Engineer: The target is the YbjN domain-containing protein from Corynebacterium lizhenjunii, or possibly one domain of it: MAKIQEVTIPRLAQACDELGMDYALIAAITDEDGPGAETPAVPEDSCQAEPADTARTVLQTGLPHLSIYCDLQEGTLSAFATWEGRLPATAEDEVAALLGDLNWDFIAPTLSYSLQEAPGPRAQEEIVISANRAMGVAEGLSMQQLRGFLDSAFDSFTQVFEYIAQALPAAVTWENNNA

The starting design is a 69-residue minibinder: NSKEFSAAILRRFASSPEIMERFGEAYKDSFKDGVDYLQEVFGDEVDRKELKRNANVFLGIYKQYKANQ

Backbone model:
């Protein structure tokens, strides 16, 4: 029988270990914007991650073309993915309609986009797409439930962004071959 | 994503079953219709661009409302 216990960052890390996922524990940069934002919290030093015990700590992990942040606040566990793809701001109507339709059709994940300034001389806004899954954990979870949520969230992120990459091929910024 | 998008507007939306029901009926027809309805209700206070960017937040509130009925 799986024991229901409080959800904590160390238990999230344990769940990642059991799923075979690399991770890092990072300090929250801001309370509301931090763990899922475009913050460059990507040291891949999961082998010596600091214990999550004092400041608000978030767990960072990844999948191909996805930066994923897991955060616990006020009895809510959130998994937030930022996608590597980018689109020019002129594509906003197309992106909004696609994400809007996907958000109606599917229960999860919830998709959003924002405009962010591109670095360098272009200094122009680009569209960044993100996905979120959240659940209430105030009553605690067993390790099986915790692994189940993470596995489901990560699968849904992969599936939805593979779909988005096909629907918006101009957003694909990574290259296997220079064509 | 919805970090400082007007908490007051979201509270007004969440406090009105009538607004939430009409939003859902419009959105069901299309994303554009959903945003058009939000603009009808809140357009004097918030740009259409902001409503579009945060439509997913309104949809989340609507879905939670429907799940609780």
């Amino acid at each position: 029988m799986a024991k229901i216990q409080e959800v904590t960052i160390p238990r999230l890390a344990q769940a990642c270990d059991e799923l075979g996922m690399d991770y890092a524990l990072i300090a929250a940069i801001t309370d509301e914007d931090g763990p899922g934002a475009e913050t460059p919290a990507v040291p891949e030093d999961s082998c010596q991650a600091e214990p999550a015990d004092t400041a608000r700590t978030v767990l960072q992990t990844g999948l191909p073309h996805l930066s994923i942040y897991c955060d616990l606040q006020e009895g809510t566990l959130s998994a937030f993915a930022t996608w590597e793809g980018r689109l020019p701001a002129t594509a906003e109507d197309e992106v909004a309609a696609l994400l809007g339709d996907l958000n109606w059709d599917f229960i999860a994940p919830t998709l959003s986009y924002s405009l962010q300034e591109a670095p360098g001389p272009r200094a122009q806004e680009e569209i960044v797409i993100s996905a979120n899954r959240a659940m209430g954990v105030a009553e605690g979870l067993s390790m099986q439930q915790l692994r189940g949520f993470l596995d489901s969230a990560f699968d849904s992120f992969t599936q939805v962004f593979e779909y988005i990459a096909q629907a918006l091929p101009a957003a694909v910024t990574w290259e296997n071959n220079n064509a | 994503n919805s970090k400082e998008f007007s908490a007051a507007i979201l509270r007004r939306f969440a406090s009105s079953p009538e607004i939430m029901e009409r939003f859902g009926e419009a959105y069901k027809d299309s994303f554009k219709d959903g945003v058009d309805y939000l603009q009808e209700v809140f357009g004097d206070e918030v740009d259409r661009k902001e409503l579009k960017r945060n439509a997913n937040v309104f949809l989340g509130i609507y879905k939670q409302y429907k799940a609780n009925q």

Where does it sit?

Analyst: Mainly along a helical stretch of the target from E92 to W104, and on the neighboring loop and strand. At the acidic end, binder R53 and K52 form salt bridges with target E92 and D93, respectively. In the middle, binder F31 covers the target's small A96, A97 and G100. At the other end, binder Y27, K28, L59 and Y62 gather around target W104, while binder K63 hydrogen-bonds to the nearby target backbone. These structures and all effects on binding come from a prediction model, so they are plausible guesses rather than measurements.

Engineer: What does F31D do to the binder?

Analyst: Computed binding goes down sharply. Phenylalanine lies across target A96, A97 and G100, whereas the aspartate variant has no reliable placement. Those small residues offer a flat, nonpolar patch, which probably suits a ring much better than a charge that needs water. The starting design remains the parent, the best design so far.

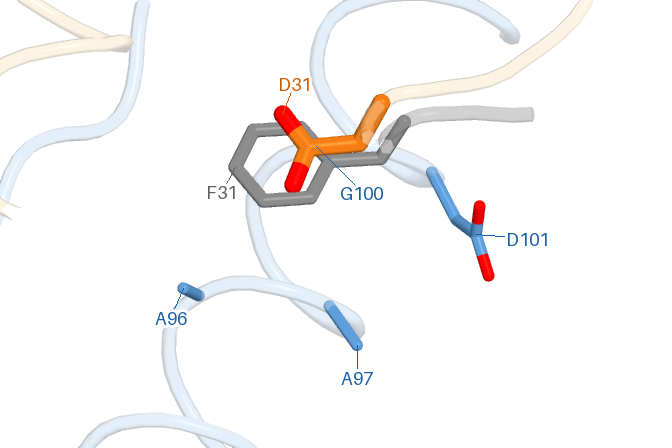
F31D is shown with the old side chain in gray, the new one in orange, and target A96, A97, G100 and D101 in blue. Only one of the repeated predictions is pictured each time, with dashes for its possible hydrogen bonds; the discussion ignores those that don't recur across predictions.

Engineer: And F31L together with R53I?

Analyst: Computed binding goes far down, and no dependable complex emerges. Leucine stays hydrophobic but lacks the flat ring. Isoleucine cannot replace the arginine's salt bridge to target E92, and may not reach target Y113 and L115. Either mutation could be responsible.

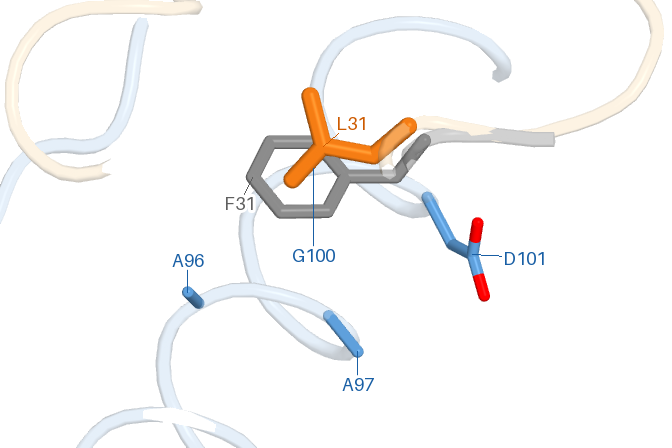
F31L appears beside target A96, A97, G100 and D101, with the variant laid onto the parent's pose.

Engineer: How about L59M with K63E?

Analyst: There is a large drop in computed binding. In the parent, L59 rests against target N103 and W104, and K63 hydrogen-bonds to the backbone of target N103 and F106. The variant's position is uncertain. Glutamate cannot donate those bonds, which is one plausible cause, but the methionine may contribute too.

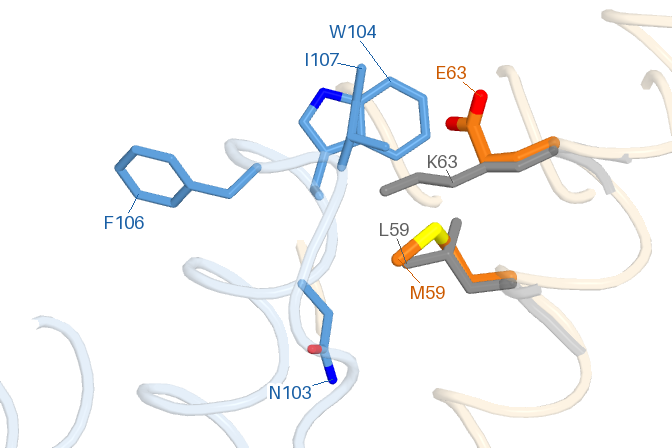
L59M and K63E are overlaid on the parent's pose near target N103, W104, F106 and I107.

Engineer: What happens with L59Y?

Analyst: It sends computed binding steeply down, leaving no trustworthy contacts to inspect. The leucine's place against target N103 and W104 presumably cannot accommodate a longer, rigid ring with a polar tip.

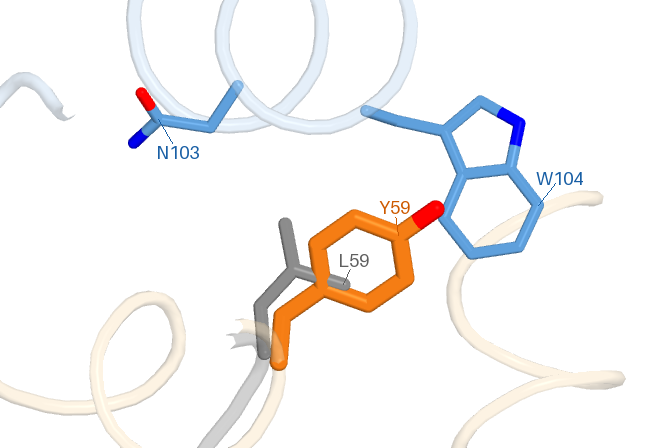
L59Y is shown by target N103 and W104, with the variant superimposed on the parent's pose.

Engineer: Take K28G and K63L together.

Analyst: Computed binding falls a long way, and the binder finds no settled position. Glycine removes the side chain that leans on target W104 and may loosen the binder's second helix. Leucine gives up the hydrogen bonds to the target backbone. The two costs cannot be separated here.

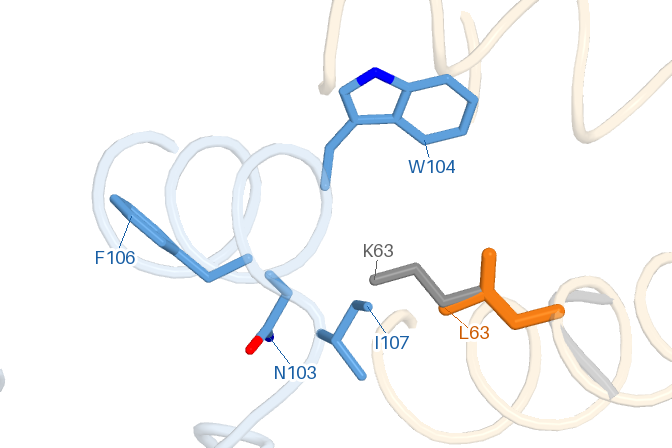
K63L is laid onto the parent's pose among target N103, W104, F106 and I107.

Engineer: What about F31H with K63E?

Analyst: Computed binding goes down heavily, with no clear docking arrangement. Histidine keeps a ring but brings polar nitrogens to the target's alanine and glycine patch. Glutamate would put a negative charge near the backbone oxygens that the lysine engages. Both look unfavorable, though neither is isolated.

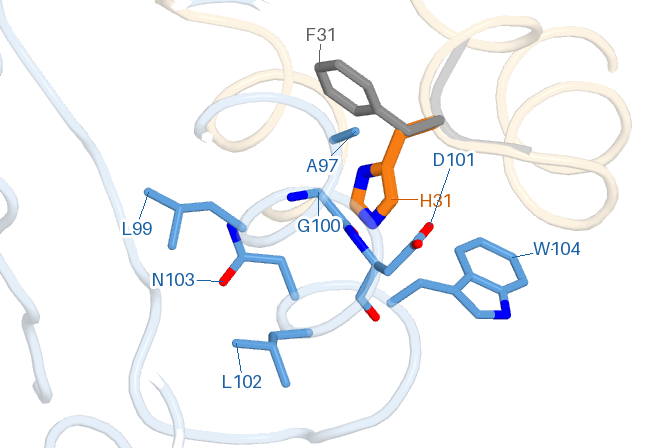
F31H, overlaid on the parent's pose, is shown with target residues including A97, G100 and W104.

Engineer: And F31M with K52N?

Analyst: This pair takes computed binding far down, and its contacts cannot be read reliably. Flexible methionine may cover target A96, A97 and G100 less well than a ring does, while asparagine is short, neutral and unable to keep the salt bridge to target D93. Which matters more is unresolved.

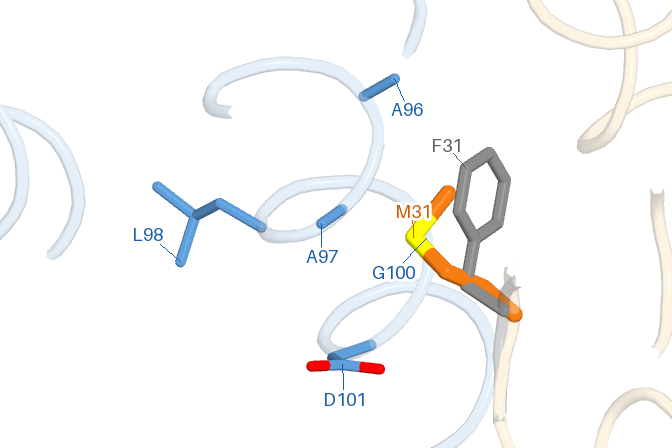
F31M is superimposed on the parent's pose near target A96, A97 and G100.

Engineer: How does K28A with N56R fare?

Analyst: Computed binding drops sharply, with no convincing placement. Alanine trims away most of the side chain that meets target W104. Binder N56 only grazes target N103, T110, L111 and S112, so a long arginine might crowd that spot, although its share of the loss is unknown.

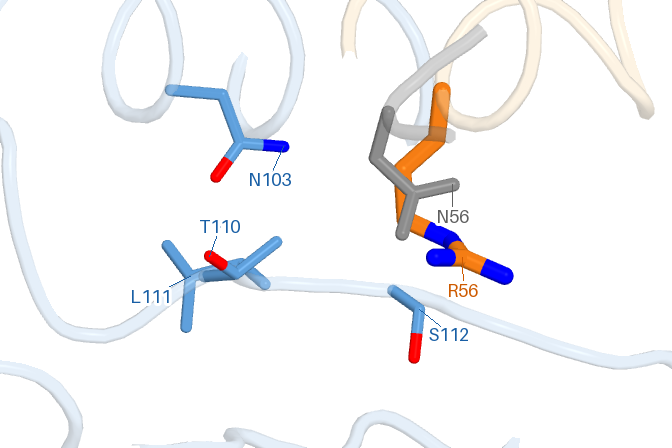
N56R is shown with target N103, T110, L111 and S112.

Engineer: What do R53K and K63H do?

Analyst: Computed binding goes down. Lysine at binder position 53 keeps the charge, yet loses the salt bridge to target E92 and the contact with L115, merely brushing Y113. Histidine at 63 rests against target W104 and I107 instead of bonding to the backbone. Both replacements are shorter, which suggests that reach matters at one or both positions.

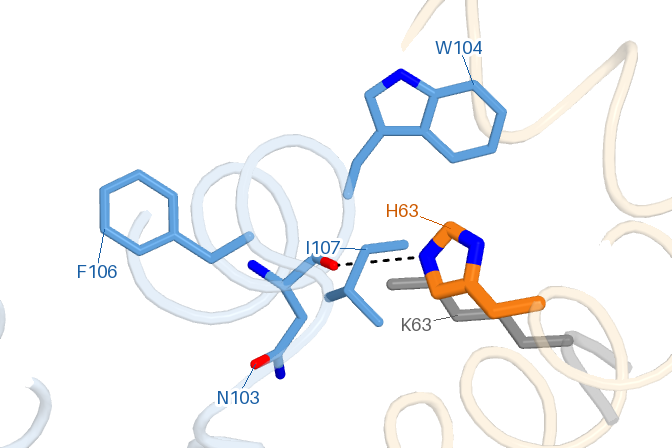
K63H appears with target N103, W104, F106 and I107.

Engineer: What about L59F?

Analyst: Computed binding goes down by a wide margin, and the fit against target N103 and W104 gives way to an uncertain placement. Phenylalanine has no hydroxyl, so tyrosine's polar tip cannot be the whole explanation at this position. The ring's size or shape is a likelier problem.

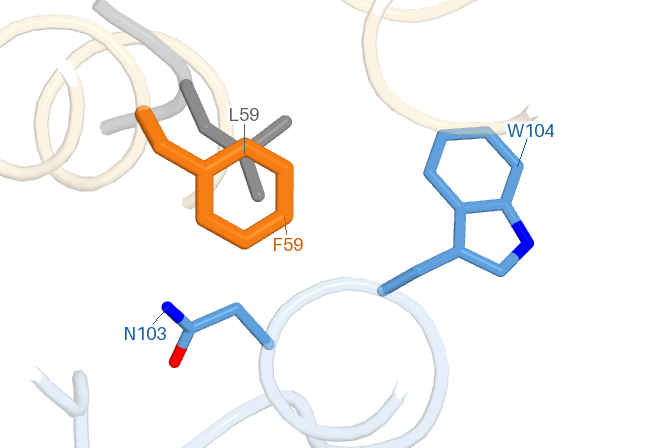
L59F is shown beside target N103 and W104.

Engineer: And K3R with R53H?

Analyst: That lowers computed binding, and the variant lacks a well-defined position. Binder K3 has no lasting target contact, so suspicion falls on R53H, without proof. A short, mostly neutral histidine is unlikely to pair with target E92 while also reaching Y113 and L115.

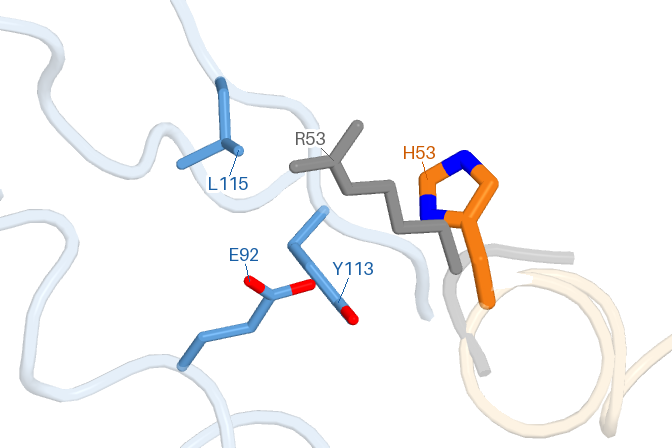
R53H is shown with target E92, Y113 and L115.

Engineer: What comes of A7P with K28D?

Analyst: Computed binding goes up. Binder position 7 makes no stable target contact before or after. At 28, lysine simply lies against target W104, whereas aspartate keeps the contact and adds a hydrogen bond, presumably accepting it from the indole NH. That may explain the gain, although proline could also act by altering the binder's first helix. Both mutations enter the parent.

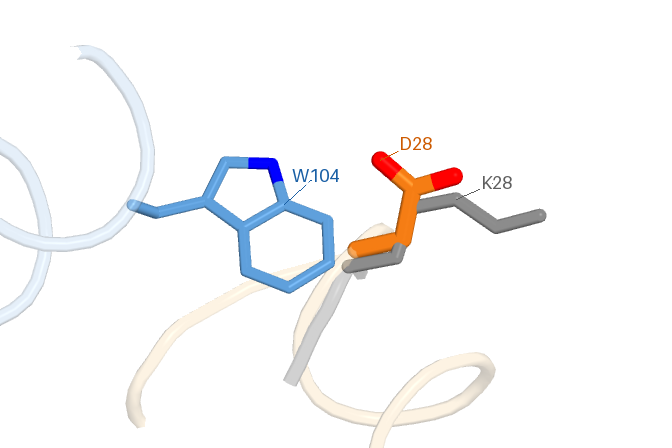
K28D is shown next to target W104.

Engineer: On that parent, what do Y27W and K52L do?

Analyst: Computed binding goes down steeply, with no credible arrangement of the complex. Binder Y27 touches target G100 and W104 and hydrogen-bonds to the G100 backbone, and tryptophan is bulkier and lacks its hydroxyl. Leucine at 52 also removes the charge that pairs with target D93, so this variant alone cannot assign the loss.

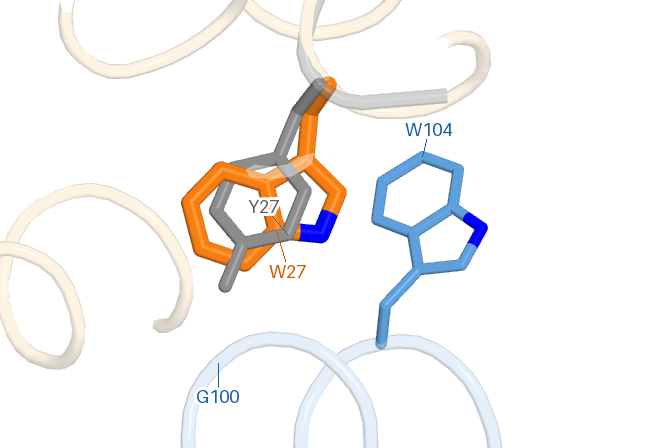
Y27W is laid onto the parent's pose beside target G100 and W104.

Engineer: And K52L by itself?

Analyst: Computed binding rises, and K52L is carried forward. Leucine gives up the salt bridge to target D93, keeps the contact with A96 and settles against E92. Nonpolar contact seems to be worth more here than the charge pair, even though binder D28 loses its hydrogen bond to target W104 in this model. It also points to Y27W as the likely trouble in the previous variant.

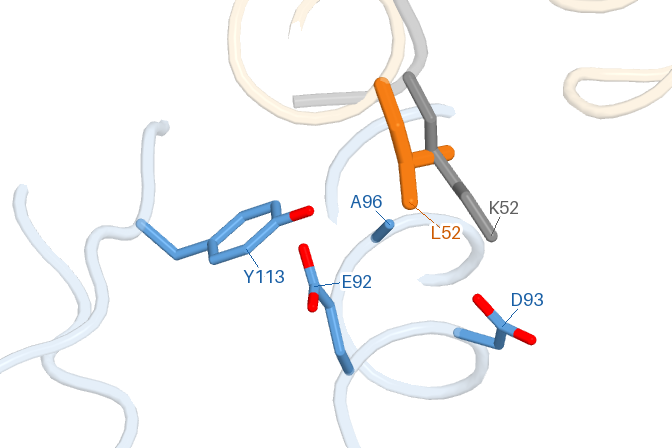
K52L appears with target E92, D93, A96 and Y113.

Engineer: What does R53W do?

Analyst: It brings computed binding far down, and the binder can no longer be placed with assurance. Arginine lies along target E92, Y113 and L115 while forming a salt bridge with E92. Tryptophan offers plenty of surface but neither the charge nor the flexibility, which this spot apparently favors.

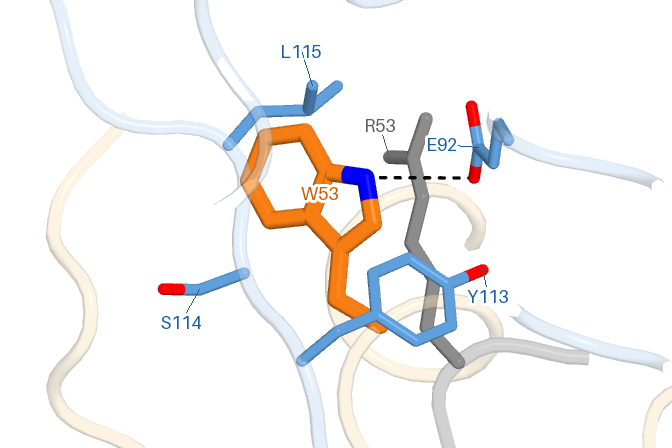
R53W is shown among target E92, Y113, S114 and L115.

Engineer: How about E4R with N56S?

Analyst: Computed binding goes up, and both mutations join the parent. Binder E4 has no consistent partner, while arginine there lightly touches target E38 and P40. Serine at 56 skims the same target residues as asparagine: N103, T110, L111 and S112. A better charge match or less crowding might help, but such faint contacts do not really explain the gain.

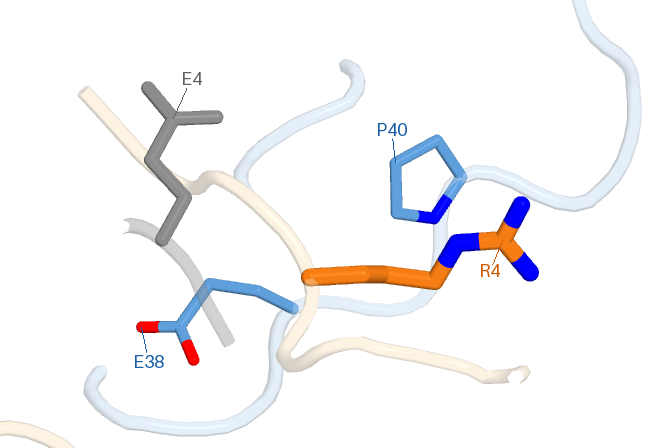
E4R is shown near target E38 and P40, with the old binder laid onto the new pose.

Engineer: What about L59M alone?

Analyst: Computed binding falls sharply, with no reliable complex. Methionine is hydrophobic and close to leucine in size, but unbranched and more flexible. Taken with the two aromatic variants, this suggests that the surface of target N103 and W104 selects for leucine's particular shape.

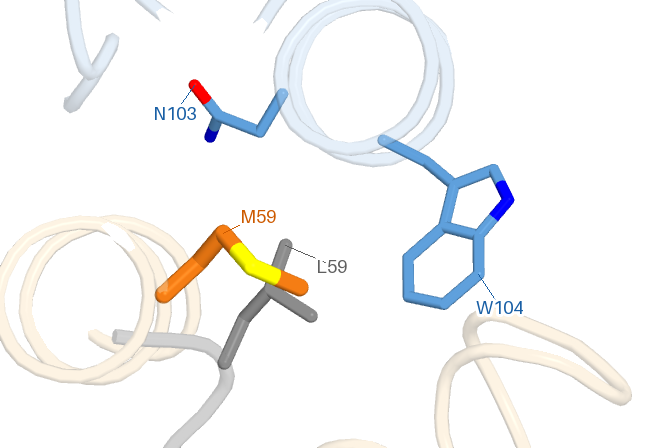
L59M appears beside target N103 and W104.

Engineer: And K63H alone?

Analyst: Computed binding goes down a great deal, and the placement becomes uncertain. Histidine probably lacks the reach and steady charge that let lysine bond to the backbone of target N103 and F106. That fits the losses in the paired variants carrying glutamate, leucine or histidine here.

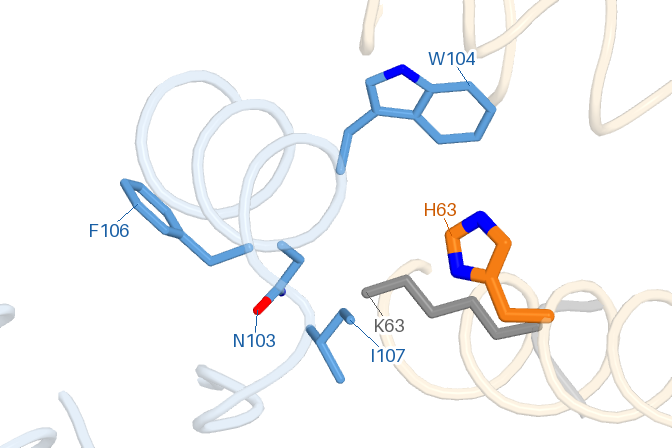
K63H is superimposed on the parent's pose with target N103, W104, F106 and I107.

Engineer: Which design comes out best overall?

Analyst: The one carrying E4R, A7P, K28D, K52L and N56S: NSKRFSPAILRRFASSPEIMERFGEAYDDSFKDGVDYLQEVFGDEVDRKELLRNASVFLGIYKQYKANQ

Its computed binding is far above the start's, and its interface is predicted with confidence. In this model, binder D28 again hydrogen-bonds to target W104, and the unmutated binder K49 forms salt bridges with target E92 and D93.

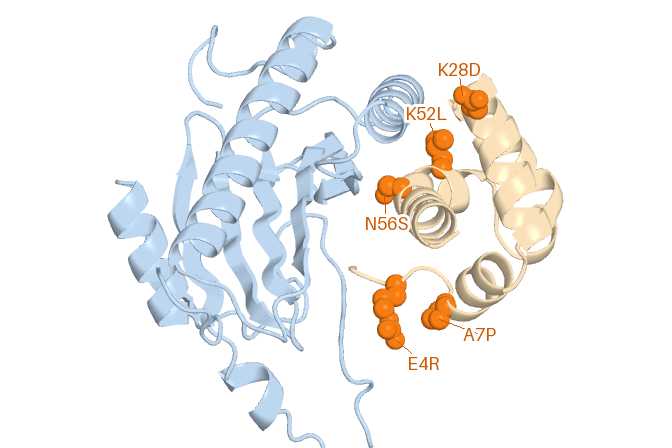
The whole final complex shows the target in pale blue, the binder in pale orange, and side chains that differ from the start as orange spheres.

Engineer: So what does this target want from a binder?

Analyst: The predictions favor a close fit along its helix, held by well-placed polar groups. That means phenylalanine at binder position 31 over target A96, A97 and G100, and tyrosine at 27 bonding to the G100 backbone. Around target W104, they favor leucine at 59 and a hydrogen-bond acceptor such as aspartate at 28, alongside binder Y62, which no variant tests. Lysine at 63 supplies a long donor for the target backbone. At the acidic end, they favor arginine at 53 and leucine at 52, with binder K49 providing further positive charge. Arginine at 4 and serine at 56 are supported only as a pair, as are proline at 7 and aspartate at 28.

The clearest things to avoid, by these predictions, are a negative charge at 31, rings or methionine at 59, tryptophan at 53, histidine at 63, and probably tryptophan at 27. Keeping a residue's general chemical class is no guarantee at this site, where modelled binding appears to depend on shape and reach as well.